# Nanobody substitutions against limonene-1,2-epoxide hydrolase

The target is limonene-1,2-epoxide hydrolase from Acetobacteraceae.

Target sequence: MSDAGETVRQFVASFEQRDADLLGTSFDDAIVFSNHGAPEVRGKENVVQVWKRVFETFAQVRFETIHQAVNGAIVLAEQIHHLALPGRESAPIPNMATYEVRNGRIVLWHDYSDGQSARAALNATKPLAASQS

Starting nanobody (numbered sequentially, not by an antibody scheme): QVQLVESGGGLVQPGGSLRLSCVASGFTSLFASTNWFRQAPGKEREFVAGVGLDGGSTYYADSVKGRFTVSRDDAKNTVYLQMNSLKPEDTGVYYCKRDGLFSLEDLWGQGTQVTVSS

A model of the two together, with the target as the first chain:
Amino acid sequence: MSDAGETVRQFVASFEQRDADLLGTSFDDAIVFSNHGAPEVRGKENVVQVWKRVFETFAQVRFETIHQAVNGAIVLAEQIHHLALPGRESAPIPNMATYEVRNGRIVLWHDYSDGQSARAALNATKPLAASQS
Amino acid sequence: QVQLVESGGGLVQPGGSLRLSCVASGFTSLFASTNWFRQAPGKEREFVAGVGLDGGSTYYADSVKGRFTVSRDDAKNTVYLQMNSLKPEDTGVYYCKRDGLFSLEDLWGQGTQVTVSS
């Protein structure tokens, strides 16, 4: 039986590379992904395509794990998602995530965050290094 | 099922005003950009105005700057287009489009007719 907790830790650590094809190596072919409040995205290729769009939108993406609990194939994680819009400092966005892992691959991934708070945090960021060209 | 519904179109004289609404029905993520487009008969659909992903940035086509204002009410899941100093050239069907960050699907409304004539 695969170590679900380690699978998720490695997956979460890989976001900073901003490489959606790399993320795809952790997915089961039939993965279901959802960000709460958005329709489910089914299938590895579709989830990779969504995350290509996310990485195109944000200049920095880093997931920080605060707490993680494992029960068999199920992983629950409290995280801070550090997101930066182009030319701006990163915003810390609290997130809860659930995962199901089978055969070393993620088959279910559901993110929970408060969209209004996340948007407010992004709007409050300062520009990076004021290059006045 | 998720869809966008535009309203507020109508017939107005030149120099008049209209306020369009774009309401998302069904549950959708607020983490999205929303843009207004318009299409006159025989012409291609063109960008008019929009609200960016950050919820604060607004963008306008040159032809409407200073006359149109886009705004939003997150509690009502609604984006507004305030159209002032309307001209006959503003006549067309106005559509809203919502590009969700965490979705493959872009949502389009059915459109609302705006007619500016004397």

All structures, and all judgments of whether a substitution strengthens, weakens or preserves binding, are computed rather than measured.

## CDR3 and CDR1 around the target's H36–P39 loop

In trial 1, D106V makes predicted binding much stronger than in the starting design. Neither aspartate nor valine at this CDR3 position holds a steady contact with the target, so direct contacts do not explain the gain. Elsewhere, binder T28 gains a backbone hydrogen bond with target G37, binder F31 trades target F58 for A118, and binder D54 exchanges a hydrogen bond to target N123 for contact with L85. Binder R98 also no longer lies near the like-charged target R119. Removing the charge may let the loops settle differently. The D106V design becomes the incumbent.

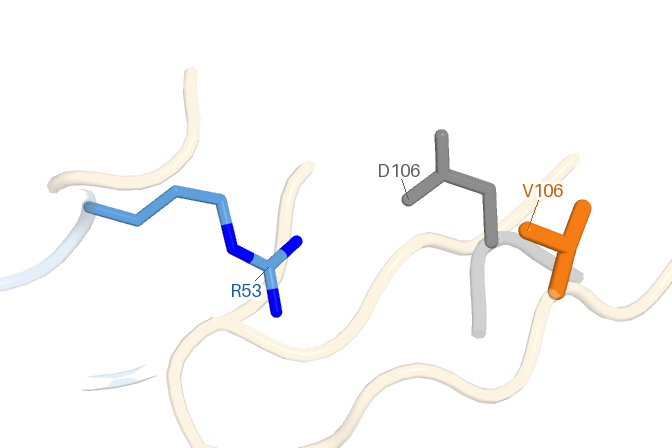
D106V near target R53, with the old side chain in gray, the new one in orange and the target in blue. Each close-up shows one of several predicted models, with close polar atoms joined by dashes; the discussion ignores those that don't recur across predictions.

Trial 2, F27Q/L101T, is predicted to impair binding. In CDR1, F27 rests against target H36 and G37, whereas glutamine reaches only G37. In CDR3, L101 spans target R53, V54, T57 and F58, whereas the shorter, more polar threonine retains just V54 and T57. Both substitutions remove nonpolar surface, a plausible cost that new contacts from binder L30 and F31 apparently do not offset.

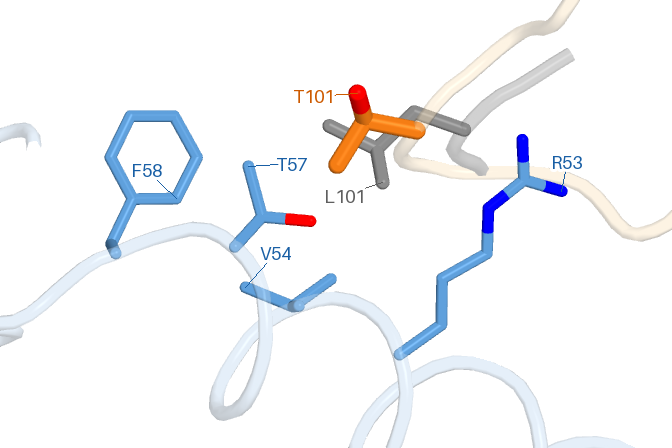
L101T beside target R53, V54, T57 and F58.

With E105L in trial 3, predicted binding is much weaker. The incumbent's CDR3 glutamate lies against target P39, but the variant cannot be placed on the target with confidence. Leucine could in principle pack against proline, so that contact does not explain the loss. The charge may help keep this part of the loop suitably oriented.

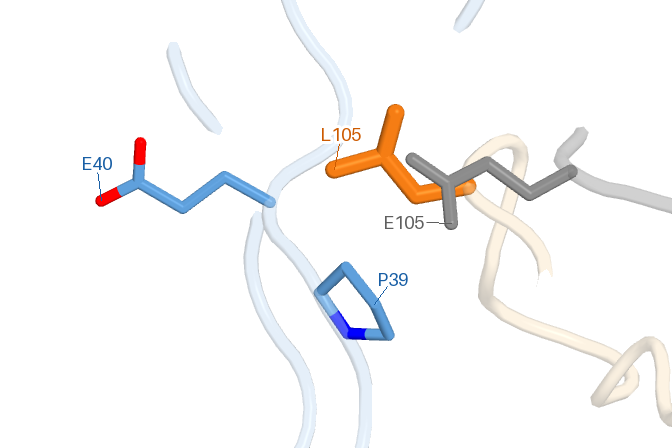
E105L beside target P39 and E40.

Trial 4, S29D/G55R, leaves predicted binding essentially unchanged. At CDR1 position 29, aspartate preserves the backbone-to-backbone hydrogen bond with target G37 and the contact with A38, although it no longer packs against G37. In CDR2, G55 only grazes target R119, while the backbone of R55 hydrogen-bonds to target N123. The effects may be small or may cancel, and neither substitution is kept.

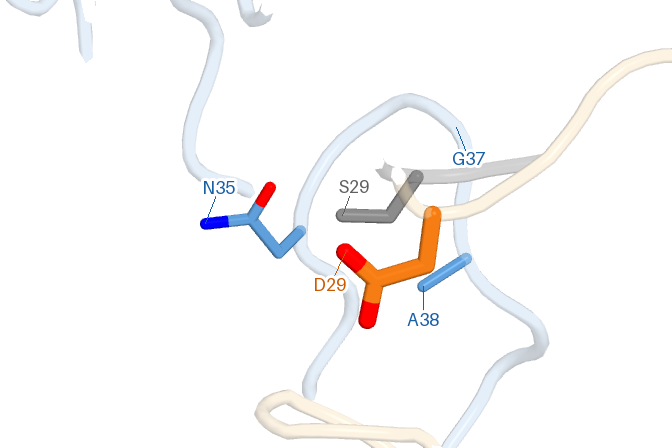
S29D beside target N35, G37 and A38.

In trial 5, F102L/S103L is predicted to impair binding severely. In the incumbent's CDR3, F102 sits among target F33, N35, W51 and V54, while S103 touches target P39 and hydrogen-bonds through its backbone to R53. The variant has no reliable pose. Leucine may fill the partly aromatic pocket less well than a ring, or crowd the space that serine occupies, but the trial cannot separate these possibilities.

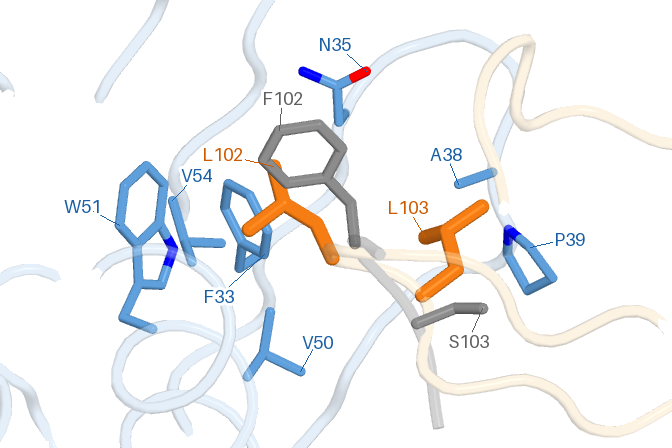
F102L/S103L laid onto the incumbent's pose, among target F33, N35, P39, W51 and V54.

Predicted binding is also much weaker with T28F/L101T in trial 6. The incumbent pairs the backbone of CDR1 T28 with that of target G37 and lays L101 across target R53, V54, T57 and F58. The variant's placement is too uncertain to show what survives. L101T recurs from trial 2, which suggests that shortening this leucine is costly, although the bulky new F28 could also contribute.

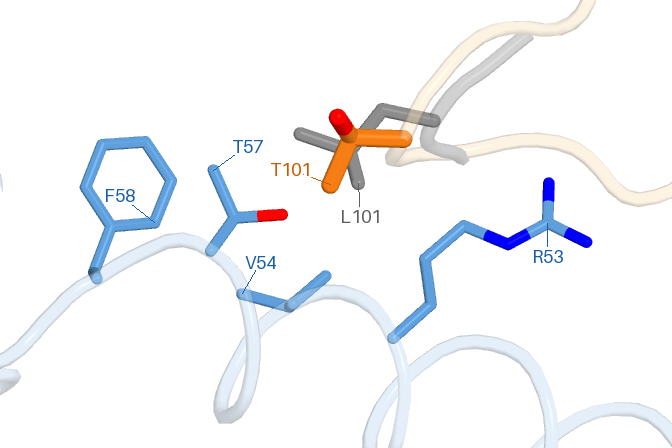
L101T with target R53, V54, T57 and F58.

Trial 7 introduces F27Y/S103H, and predicted binding weakens sharply. Tyrosine adds a hydroxyl to the CDR1 ring that meets target H36 and G37, while histidine replaces the small CDR3 serine next to target P39 and R53. No dependable pose emerges. Crowding at position 103 would fit both this result and trial 5, but remains an inference. The incumbent still carries only D106V.

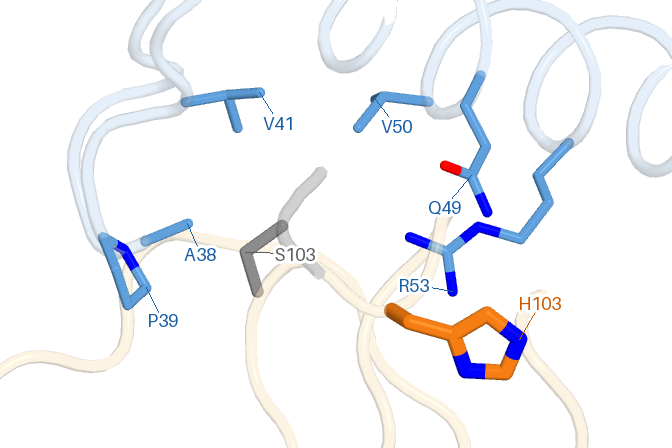
S103H laid onto the incumbent's pose, near target P39, V41, Q49, V50 and R53.

## The target's L83–I93 patch, P39 and N123

In trial 8, F31W/G100Y is predicted to improve binding. At CDR1 position 31, tryptophan keeps phenylalanine's contacts with target A118 and L122, extends to L83 and I93, and hydrogen-bonds to S113. Its larger ring and NH group suit a hydrophobic patch with a hydroxyl nearby. In CDR3, Y100 retains glycine's backbone hydrogen bond to target R53 and adds a ring against A38 and P39. Binder S103 gains a hydrogen bond to the backbone of target P39, while binder D54 loses target L85. Either substitution could drive the improvement, and both are carried forward.

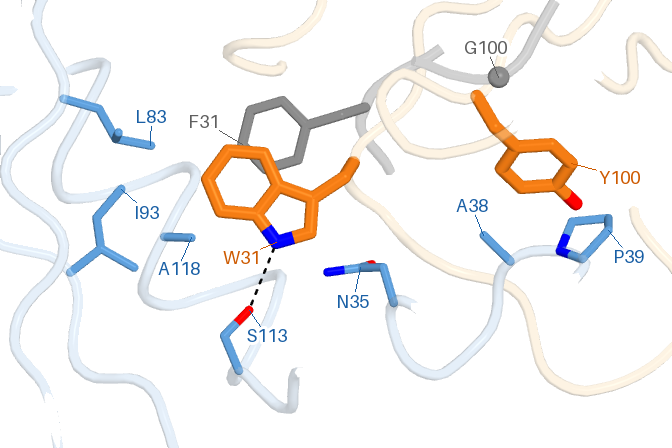
F31W/G100Y among target A38, P39, L83, I93, S113 and A118.

Trial 9, G55R/Y100A, gives weaker predicted binding than the new incumbent. In CDR2, R55 replaces a glancing contact with target R119 by packing and a backbone hydrogen bond at N123. Alanine at binder position 100 keeps the bond to target R53 but gives up A38 and P39, and binder S103 loses its hydrogen bond to P39. Because G55R belongs to a neutral pair in trial 4, removal of the tyrosine ring is the likelier cause.

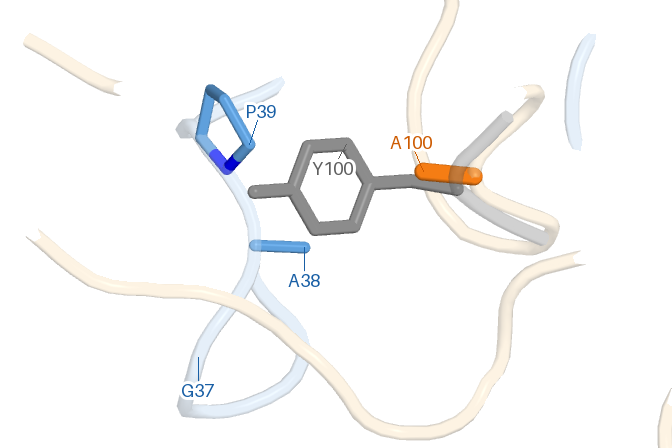
Y100A beside target G37, A38 and P39.

With G55A/G56D in trial 10, predicted binding is stronger. In CDR2, A55 makes a backbone hydrogen bond to target N123, where glycine merely brushes R119. Position 56 stays peripheral, skimming target N123 as glycine and R88 as aspartate. Binder D54 regains target L85, and framework D74 adds packing against target R119. Replacing flexible glycines may steady the loop. The N123 bond is unlikely to be the whole explanation, since R55 also forms it in variants that do not improve. Both substitutions join the incumbent.

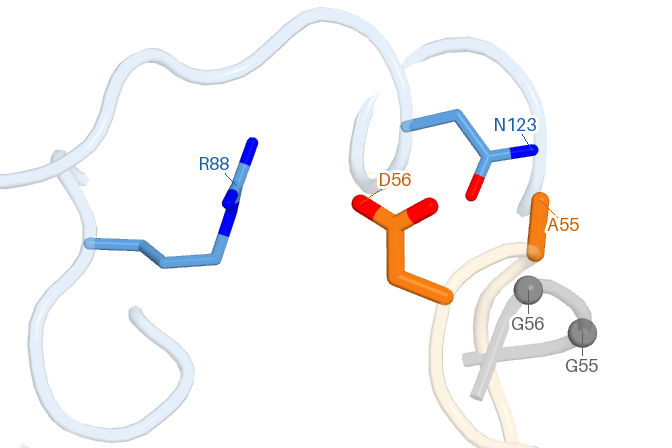
G55A/G56D near target R88 and N123, with the previous binder laid onto the new pose.

## Along the target's G115–N123 helix

In trial 11, L30W/S103R makes predicted binding much weaker. In CDR1, W30 retains leucine's contact with target G115 and backbone hydrogen bond to R119, but loses Q116. In CDR3, R103 keeps the backbone bond to target R53 while losing both the packing and the hydrogen bond at P39. Binder F27, S29 and Y100 also lose their respective links to target H36, N35 and A38. The added bulk seems to disturb the fit well beyond the substituted positions.

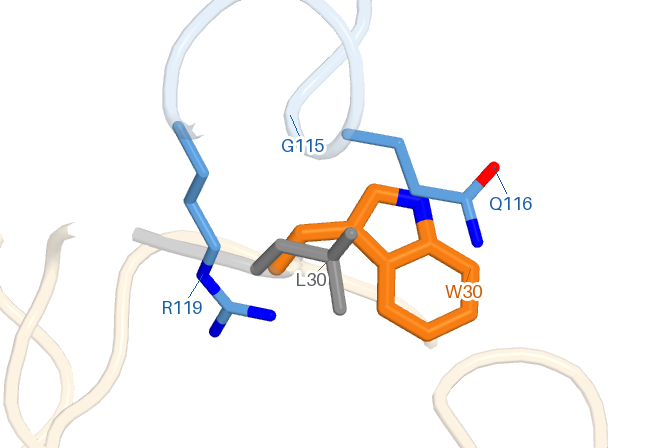
L30W beside target G115, Q116 and R119.

Trial 12, D54S/Y100V, is predicted to impair binding. CDR2 position 54 shifts from target L85 to N123. Valine at binder position 100, like alanine, preserves the backbone bond to target R53 without covering A38 and P39. Hydrogen bonds from binder S29 to target N35 and from binder S103 to target P39 also disappear. The parallel with trial 9 supports a role for the tyrosine ring, though D54S may share responsibility.

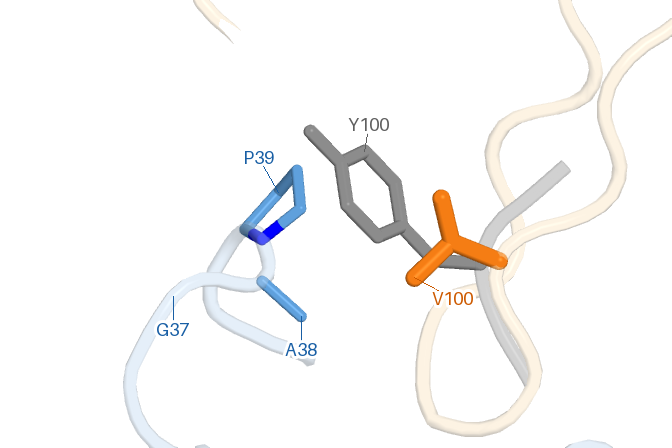
Y100V beside target G37, A38 and P39.

Predicted binding is weaker with L53M/A55G in trial 13. The incumbent's L53 and A55 hydrogen-bond through their backbones to target R119 and N123, respectively, whereas both replacements only graze R119. Binder D54 leaves target L85, and binder W31 gains target F58 at the expense of L83 and the S113 hydrogen bond. Restoring glycine may loosen CDR2 and shift CDR1 with it, but the methionine's effect cannot be separated.

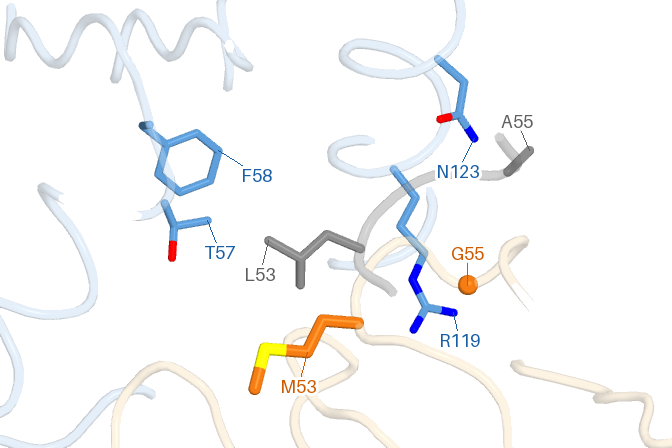
L53M/A55G with target T57, F58, R119 and N123.

## The target's F33–W51 pocket and adjoining helix

In trial 14, F102V/E105Y is predicted to impair binding greatly. In CDR3, valine retains only target N35 from the pocket that F102 occupies, losing F33, W51 and V54. Y105 touches target P39 as glutamate does, and binder L101 gains packing against target R53. An underfilled pocket is the most evident explanation, although trial 3 shows that replacing E105 can be costly by itself.

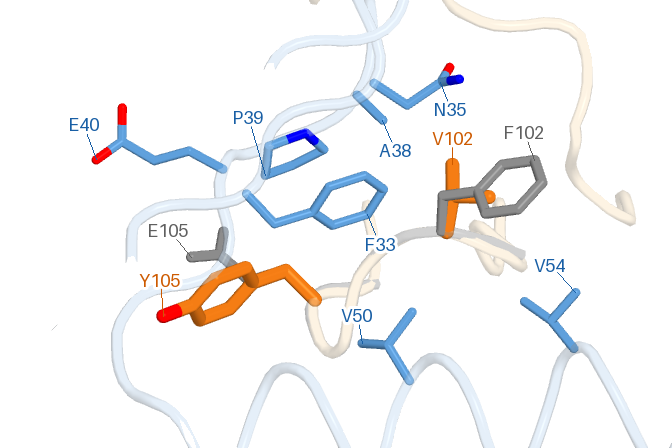
F102V/E105Y among target F33, N35, P39, E40 and V54.

Trial 15, T28R/L101F, yields weaker predicted binding. F101 preserves leucine's contacts with target V54, T57 and F58 and its backbone bond to R53, and adds packing against R53. The losses lie in CDR1. T28's hydrogen bond to the backbone of target G37 becomes a backbone-to-backbone bond with R28, binder F27 slides from target H36 toward A38 and P39, and binder S29 and W31 lose their hydrogen bonds to target N35 and S113. Either larger side chain could cause this shift.

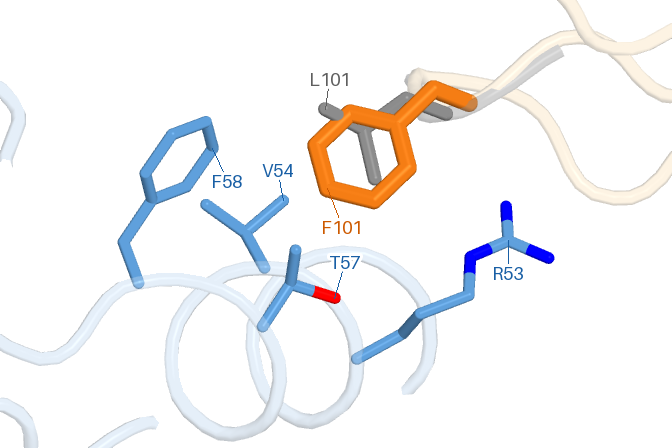
L101F beside target R53, V54, T57 and F58.

With F102Y in trial 16, predicted binding stays about the same. Tyrosine contacts target F33, N35, W51 and V54 just as phenylalanine does. The pocket appears to accept either ring, with no evident benefit from the hydroxyl, and the incumbent keeps F102.

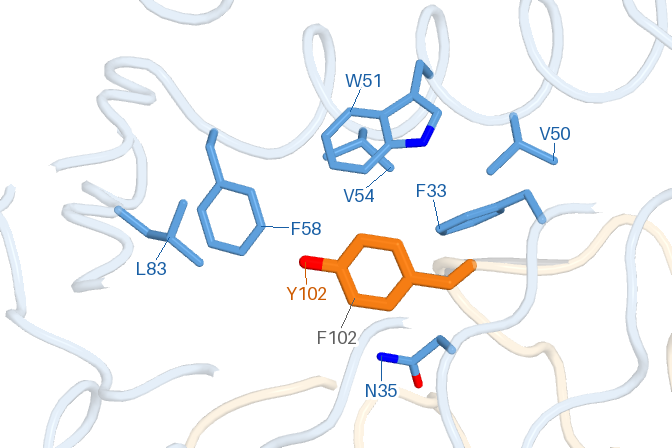
F102Y among target F33, N35, W51 and V54.

## The complete interface

The best design is the incumbent from trial 10, carrying F31W/G55A/G56D/G100Y/D106V. Its predicted binding is much stronger than that of the starting nanobody, and its interface is modelled with confidence.

Final sequence: QVQLVESGGGLVQPGGSLRLSCVASGFTSLWASTNWFRQAPGKEREFVAGVGLDADSTYYADSVKGRFTVSRDDAKNTVYLQMNSLKPEDTGVYYCKRDYLFSLEVLWGQGTQVTVSS

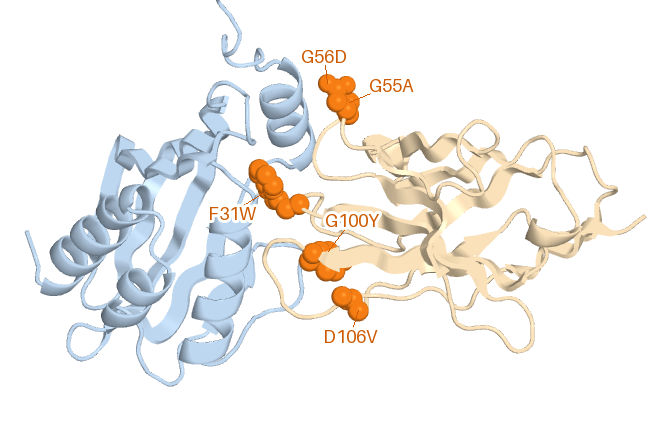
The final complex, with the target in pale blue, the binder in pale orange and side chains that differ from the start as orange spheres.

In CDR3, the predictions favor phenylalanine or tyrosine at 102 for the pocket lined by target F33, W51 and V54, leucine at 101 along the adjoining helix, and tyrosine at 100 over target A38 and P39. They also favor the small, hydrogen-bonding S103 and the charged E105. Valine is strongly preferred to aspartate at 106, despite making no steady contact.

In CDR1, the favored arrangement holds F27, T28 and S29 against target N35–A38, with tryptophan at 31 reaching the hydrophobic patch beside target S113. Binder L30, L53 and A55 offer backbone hydrogen bonds to target R119 or N123, and A55 with D56 is preferred to a glycine pair. Framework D74 forms a salt bridge with target R119, and binder L104 meets target N46, Q49 and V50, but neither position is varied.

The predictions disfavor small aliphatic residues at binder position 100, threonine at 101, loss of the ring at 102, bulk at 103 and replacement of E105 by leucine. Apart from E105L, these warnings rest on paired substitutions, so they are recurring patterns rather than isolated effects.